The target is a bacterial CRM domain-containing protein.

Target sequence: MKNKLSNIKKKALRKKAYSLKPIVMIGQKGLTETVIAEIDSALNIHELIKIRIRGSDKDERIKQCSQIEQQLNADIVHQIGFITVLYRPAPS

Starting nanobody, numbered sequentially along the chain: EVQLVESGGGLVQPGGSLRLSCAASGFTFSHYIMSWVRQAPGKGLEWIGRITGSGYIYYNPSLKSLVTISRDNSKNTLYLQMNSLRAEDTATYYCAREFVYSVSLDYWGQGTTVTVSS

Folding the sequences together gives this model.
């Protein structure tokens, strides 16, 4: 059972993420197993990361973000344009 | 060719412990999320938990206190440690690989049988 982030926590995380640079890029090939592995590793190291999604229309970006949430047990903190902020703390 | 081979099953007394292994080949193991699933005789499938390539683990809440999932990416091996075993833990235990696009499982091992009996 996955705990949902509160709006208060999301707001704090969004503020913290403001100055982060994107560290993972989703390109024209989309959400491949290699990209999944990169995002997984980055979340394990940093817990809060920013990613850039390129080469996709808006509907596909929404689908890819939903897949990341489901497959990696991550939360979307903020999403605007081609930028998505992801959060996954170490399990308690 | 994707292959998953479970081992380590057998007969164990109630209260005992057992560690199962799953040897993986035919794919880049460290890039895939892996799961353990079990099936008791005459029952449906029960998902035990999943572990990402980096080691992030999500357990079935009802089994969390009984099991530990781990992986060694240098050996292409997935592990399931089980403790305080009871008769209801008698089952065939399967190693499975998660499909790239969803949490569904696309390749399964043949299973290894664990029997908990006094």

Every structure and binding effect here is a computer prediction, not a measurement.

## Variant 1: G53Y

For binding to the target, is the G53Y variant an upgrade or a downgrade?

Prediction: A large downgrade. In the nanobody's CDR2 loop, the backbone of G53 hydrogen-bonds to D40 on a target helix. With tyrosine there, no reliable binding arrangement emerges, probably because such a close approach leaves no room for a ring. The starting design remains the parent sequence, the best so far and the base for new mutations.

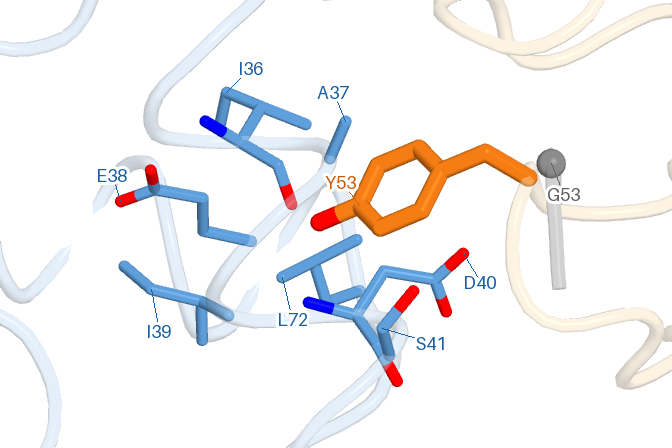
G53Y overlaid on the parent pose near target A37, D40 and S41, with the old side chain gray, the new one orange and target residues blue. Each close-up shows one of several predicted models, with close polar atoms joined by dashes; the discussion ignores those that don't recur across predictions.

## Variant 2: Y58I/Y101L

Does Y58I/Y101L impair binding to the target?

Prediction: No, it improves binding. In CDR2, I58 keeps the tyrosine's packing against target N73 but gives up its contacts with target M1. In CDR3, Y101 only grazes target Q67 and Q71, whereas L101 makes a backbone hydrogen bond to Q67. Binder H31 also gains packing against target E33.

Smaller side chains may let the loops settle more comfortably, though neither mutation can be credited alone. Both enter the parent sequence.

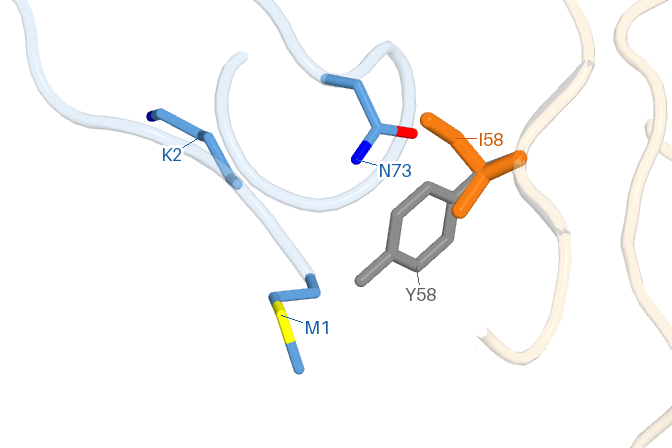
Y58I beside target M1, K2 and N73.

## Variant 3: S54K

How does S54K stack up against the parent sequence on binding?

Prediction: Far behind it. S54 in CDR2 hydrogen-bonds to target D40 through both backbone and hydroxyl, and rests against target N44. Lysine might seem a natural partner for an aspartate, yet the variant finds no convincing fit. Its long side chain probably cannot reproduce serine's short-range bonding.

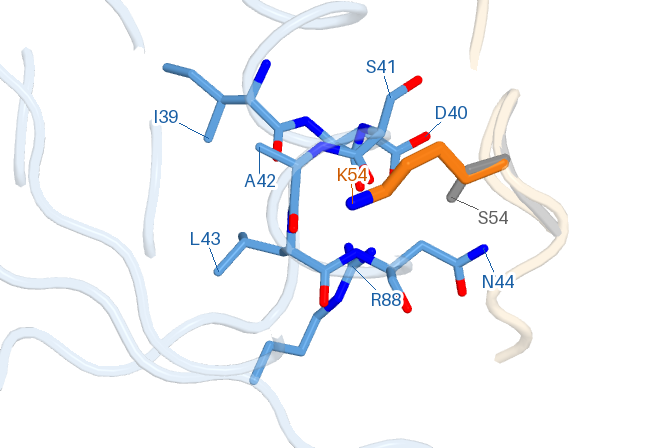
S54K overlaid on the parent pose near target D40, N44 and R88.

## Variant 4: Y56M

Suppose Y56M is introduced into the binder. What happens to its binding?

Prediction: It probably weakens sharply. Y56 in CDR2 lies against R88 and P91 in a target loop, and with methionine the modelled complex becomes unreliable. A flexible chain may be a poor substitute for the flat aromatic face that arginine and proline often favor.

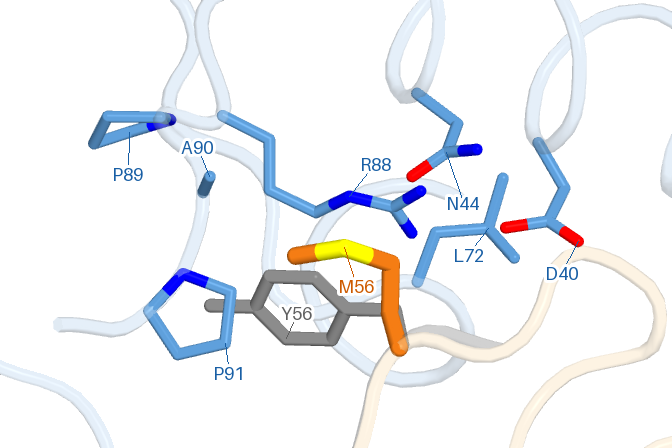
Y56M overlaid on the parent pose near target R88, P89 and P91.

## Variant 5: V103H

Is V103H affinity-enhancing, affinity-reducing or neutral?

Prediction: Neutral. V103 in CDR3 leans on target Q70, while histidine hydrogen-bonds to that residue's backbone. Binder E98 gains a hydrogen bond to target Q71, and binder I33 loses its packing there. Polar gains may simply offset packing losses, and the parent sequence keeps valine.

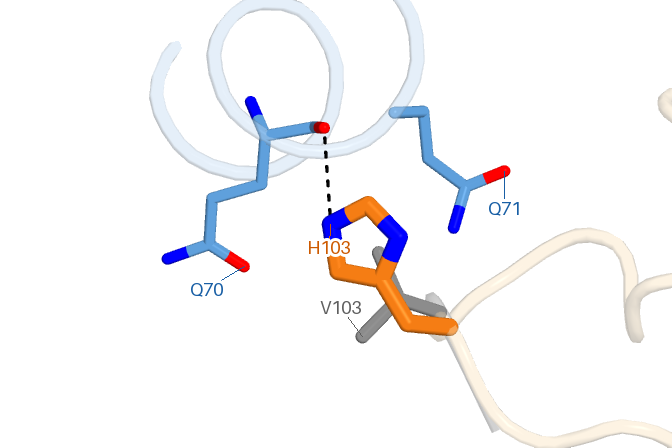
V103H beside target Q70 and Q71.

## Variant 6: G53R/L101Q

Is G53R/L101Q an upgrade or a downgrade for binding?

Prediction: A steep downgrade. In the parent sequence, G53 and L101 make backbone hydrogen bonds to target D40 and Q67, respectively. The variant has no dependable placement on the target. Crowding at position 53 would echo G53Y, but this pair alone cannot show which mutation is responsible.

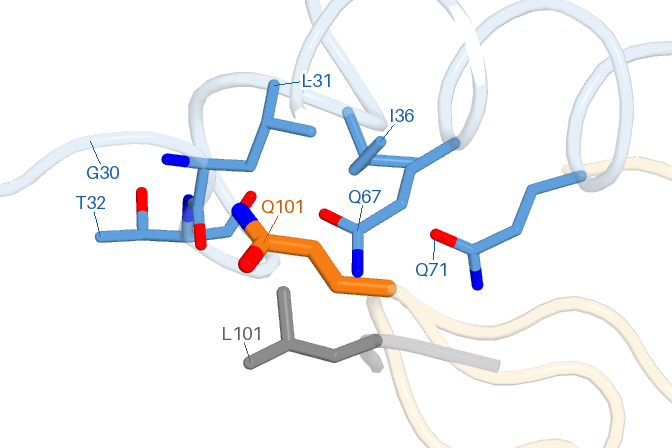
L101Q overlaid on the parent pose near target L31, I36 and Q67.

## Variant 7: Y56I

Does Y56I impair binding to the target?

Prediction: Yes, severely. Isoleucine removes the CDR2 ring that sits against target R88 and P91, and no credible complex results. Together with Y56M, this suggests that being hydrophobic is not enough here, and that a broad, flat shape matters.

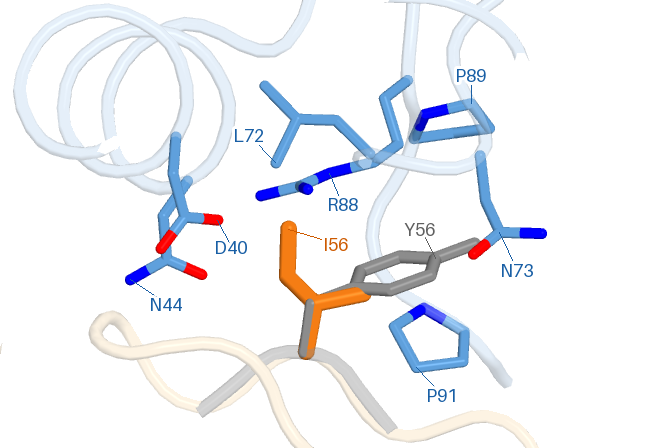
Y56I overlaid on the parent pose near target N73, R88 and P91.

## Variant 8: S54N

How does S54N compare with the parent sequence on binding?

Prediction: Far behind it. Asparagine is a gentler change than lysine and can still form hydrogen bonds, yet the nanobody's placement again becomes uncertain. The snug fit of S54 against target D40 and N44 seems to depend on serine's small size and the position of its hydroxyl.

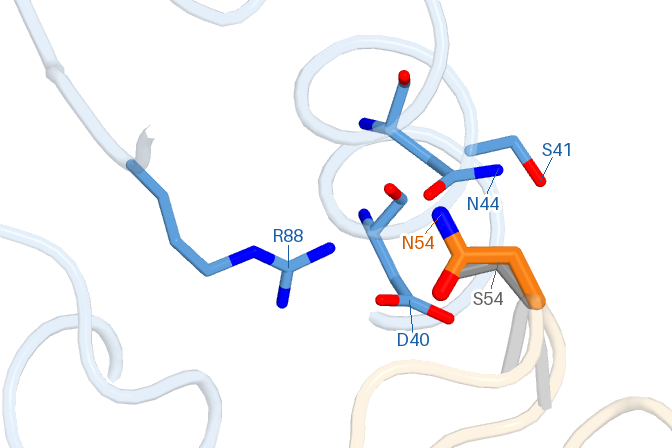
S54N overlaid on the parent pose near target D40, S41 and N44.

## Variant 9: R50G/V100Q

Suppose the binder carries R50G/V100Q. What happens to its binding?

Prediction: It likely becomes much weaker. R50 in CDR2 hydrogen-bonds to target N73 and the backbone of target Q71. V100 in CDR3 touches target T32 and E33, and its backbone bonds to Q71.

The variant yields no trustworthy pose. Glycine cannot match arginine's reach, and glutamine makes a nonpolar contact polar, so either mutation could contribute.

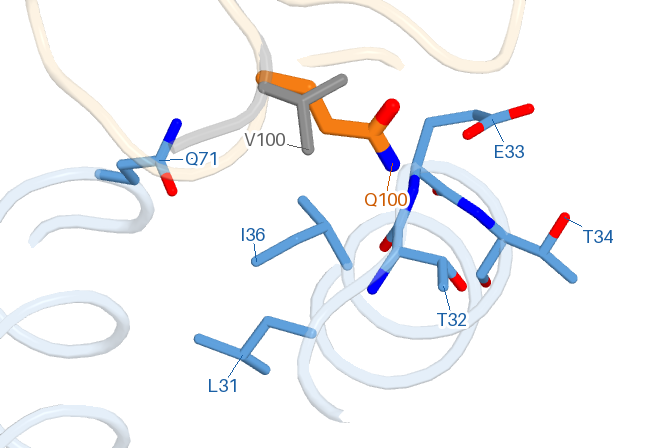
V100Q overlaid on the parent pose near target T32, E33 and Q71.

## Variant 10: Y32G/Y56W

Does Y32G/Y56W count as affinity-enhancing, affinity-reducing or neutral?

Prediction: Neutral. In CDR1, glycine gives up the packing of Y32 against target E33. In CDR2, W56 keeps the contacts with target R88 and P91, adds packing on target N73 and hydrogen-bonds to the backbone of target P89. Binder S54 gains a backbone hydrogen bond to target N44, while binder I58 loses touch with N73.

This supports an aromatic preference at position 56, although a gain from one mutation could hide a loss from the other. Neither is carried forward.

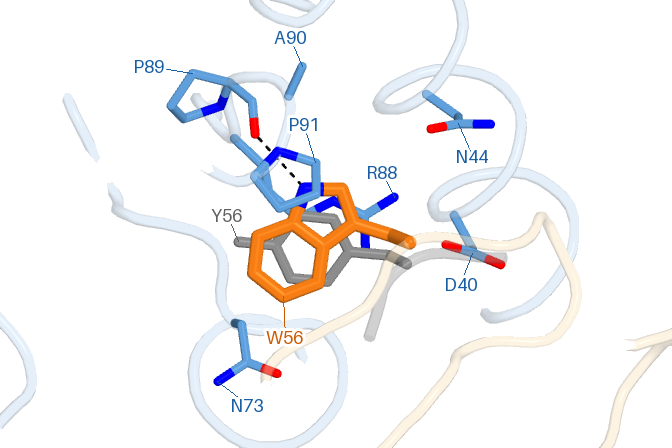
Y56W beside target N73, R88, P89 and P91.

## Variant 11: G53R

Is G53R on its own an upgrade or a downgrade for binding?

Prediction: A major downgrade. Replacing the glycine whose backbone bonds to target D40 again leaves no well-defined complex, so G53R is enough to account for the G53R/L101Q result. Arginine and tyrosine differ in chemistry but are both large, which points to a lack of space.

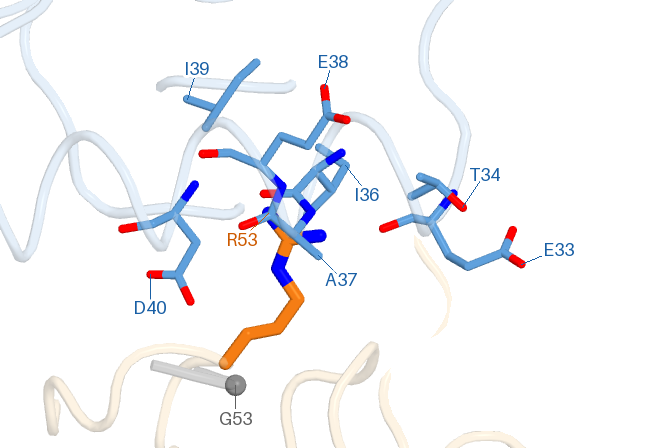
G53R overlaid on the parent pose near target I36, A37 and D40.

## Variant 12: H31T

Does H31T impair binding to the target?

Prediction: Yes, greatly. H31 in CDR1 lies across target E33 and A37, one helical turn apart, and the threonine variant has no clear way to sit on the target. A short, branched side chain may be unable to span the surface that histidine's ring covers.

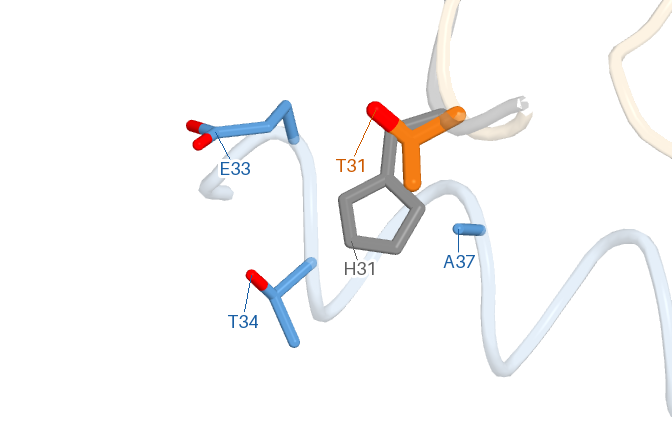
H31T overlaid on the parent pose near target E33, T34 and A37.

## Variant 13: R50N

How does R50N stack up against the parent sequence on binding?

Prediction: A long way behind. Binder R50 reaches target N73 and the backbone of target Q71 with hydrogen bonds, whereas asparagine gives no reliable bound structure. Although polar, it is probably too short to bridge the gap, and it lacks arginine's charge.

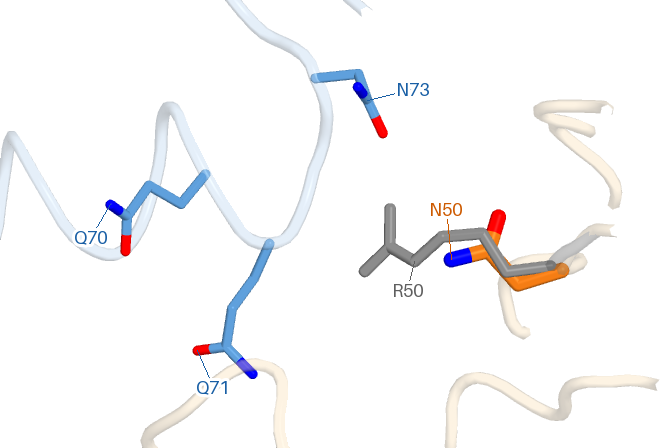
R50N overlaid on the parent pose near target Q70, Q71 and N73.

## Variant 14: F99K

Suppose F99K is introduced into the binder. What happens to its binding?

Prediction: It likely improves. F99 in CDR3 hydrogen-bonds to target Q71 through its backbone, while K99 hardly meets that residue. Along the same loop, V100 loses its backbone bond to Q71 and L101 gains one.

The loop may be settling differently, but the contacts do not clearly explain the gain. F99K joins the parent sequence.

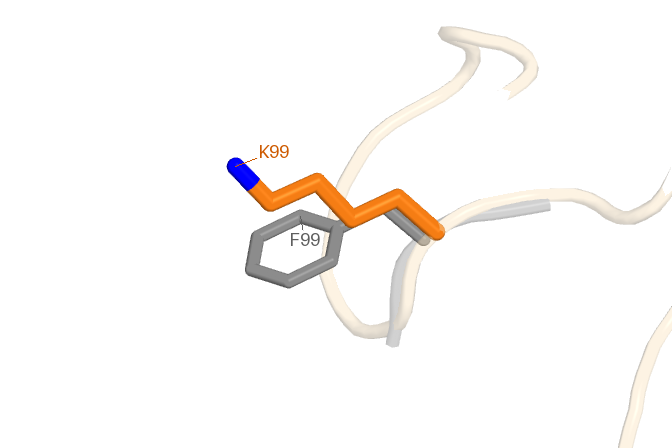
F99K, with no target residue close enough to be drawn.

## Variant 15: V100L

Is V100L affinity-enhancing, affinity-reducing or neutral?

Prediction: Affinity-enhancing. Both valine and leucine at this CDR3 position rest against target E33. The new contacts appear elsewhere: binder L101 packs against target I36, and binder S54 hydrogen-bonds to the backbone of target D40. Leucine's extra length may subtly adjust how the loops meet this helix. V100L is carried forward.

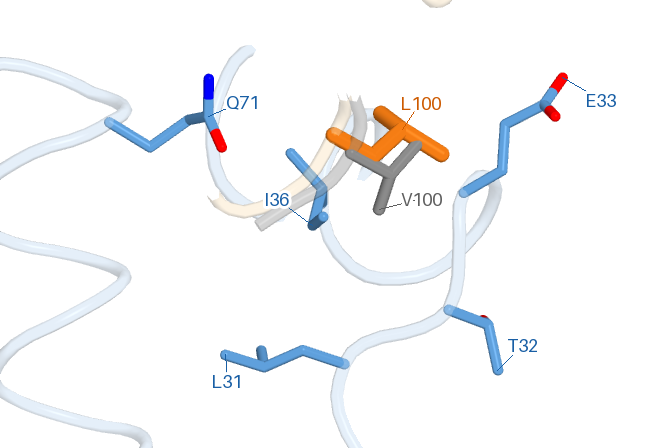
V100L beside target T32, E33 and I36.

## Variant 16: R50N/E98Q

For binding, is R50N/E98Q an upgrade or a downgrade?

Prediction: A downgrade. N50 in CDR2 makes no lasting target contact, forfeiting arginine's hydrogen bonds to target Q71 and N73. In CDR3, E98 hydrogen-bonds to Q71, but Q98 only brushes it.

The drop is milder than for R50N alone, but the parent sequence has changed since then, so E98Q cannot be called a rescue. Neither mutation is kept.

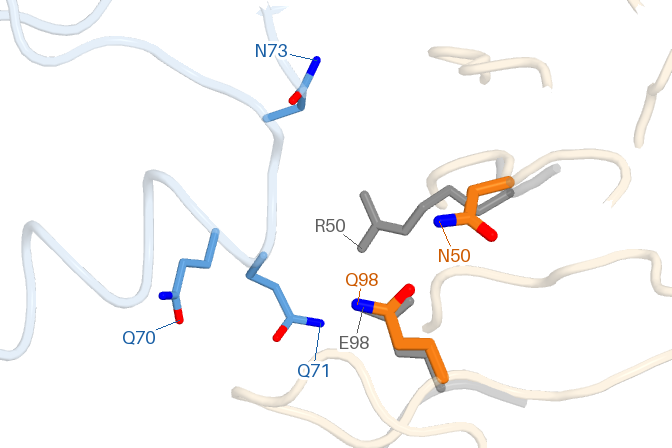
R50N/E98Q beside target Q70, Q71 and N73.

## What the predictions favor

The best design carries Y58I/F99K/V100L/Y101L. It is predicted to bind far better than the start, with a confidently modelled interface.

Final sequence: EVQLVESGGGLVQPGGSLRLSCAASGFTFSHYIMSWVRQAPGKGLEWIGRITGSGYIIYNPSLKSLVTISRDNSKNTLYLQMNSLRAEDTATYYCAREKLLSVSLDYWGQGTTVTVSS

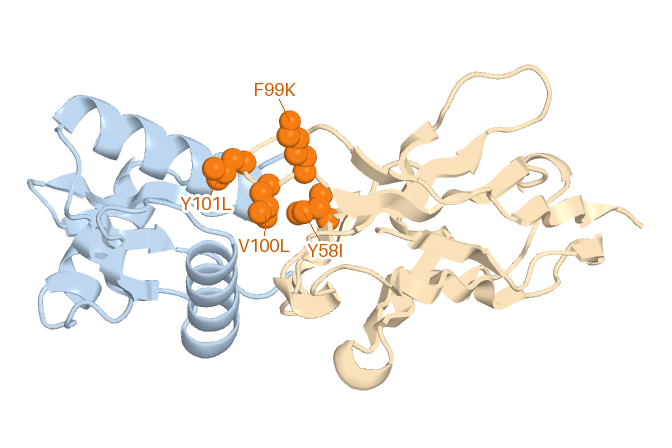
The final complex, with the target pale blue, the binder pale orange and side chains that differ from the start as orange spheres.

The predictions favor a compact CDR2 against target D40, where binder T52, G53 and S54 all form hydrogen bonds. Around them, they favor a long arginine at position 50 to reach target Q71 and N73, and an aromatic ring at 56 against target R88 and P91. In CDR1, H31 covers target E33 and A37. Binder Y32 also meets E33, but its loss is tolerated alongside Y56W.

In CDR3, the E98 side chain and the backbones of L101 and S102 hold target Q71. Leucine suits position 100, against target E33, and lysine is preferred to phenylalanine at 99 despite little direct contact. L101, which packs against target L31, I36 and Q67, and I58, against target N73, are favored as a pair.

For predicted binding, the changes to avoid are bulk at binder position 53, larger replacements for S54, a nonaromatic residue at 56, threonine at 31 and a shorter side chain at 50.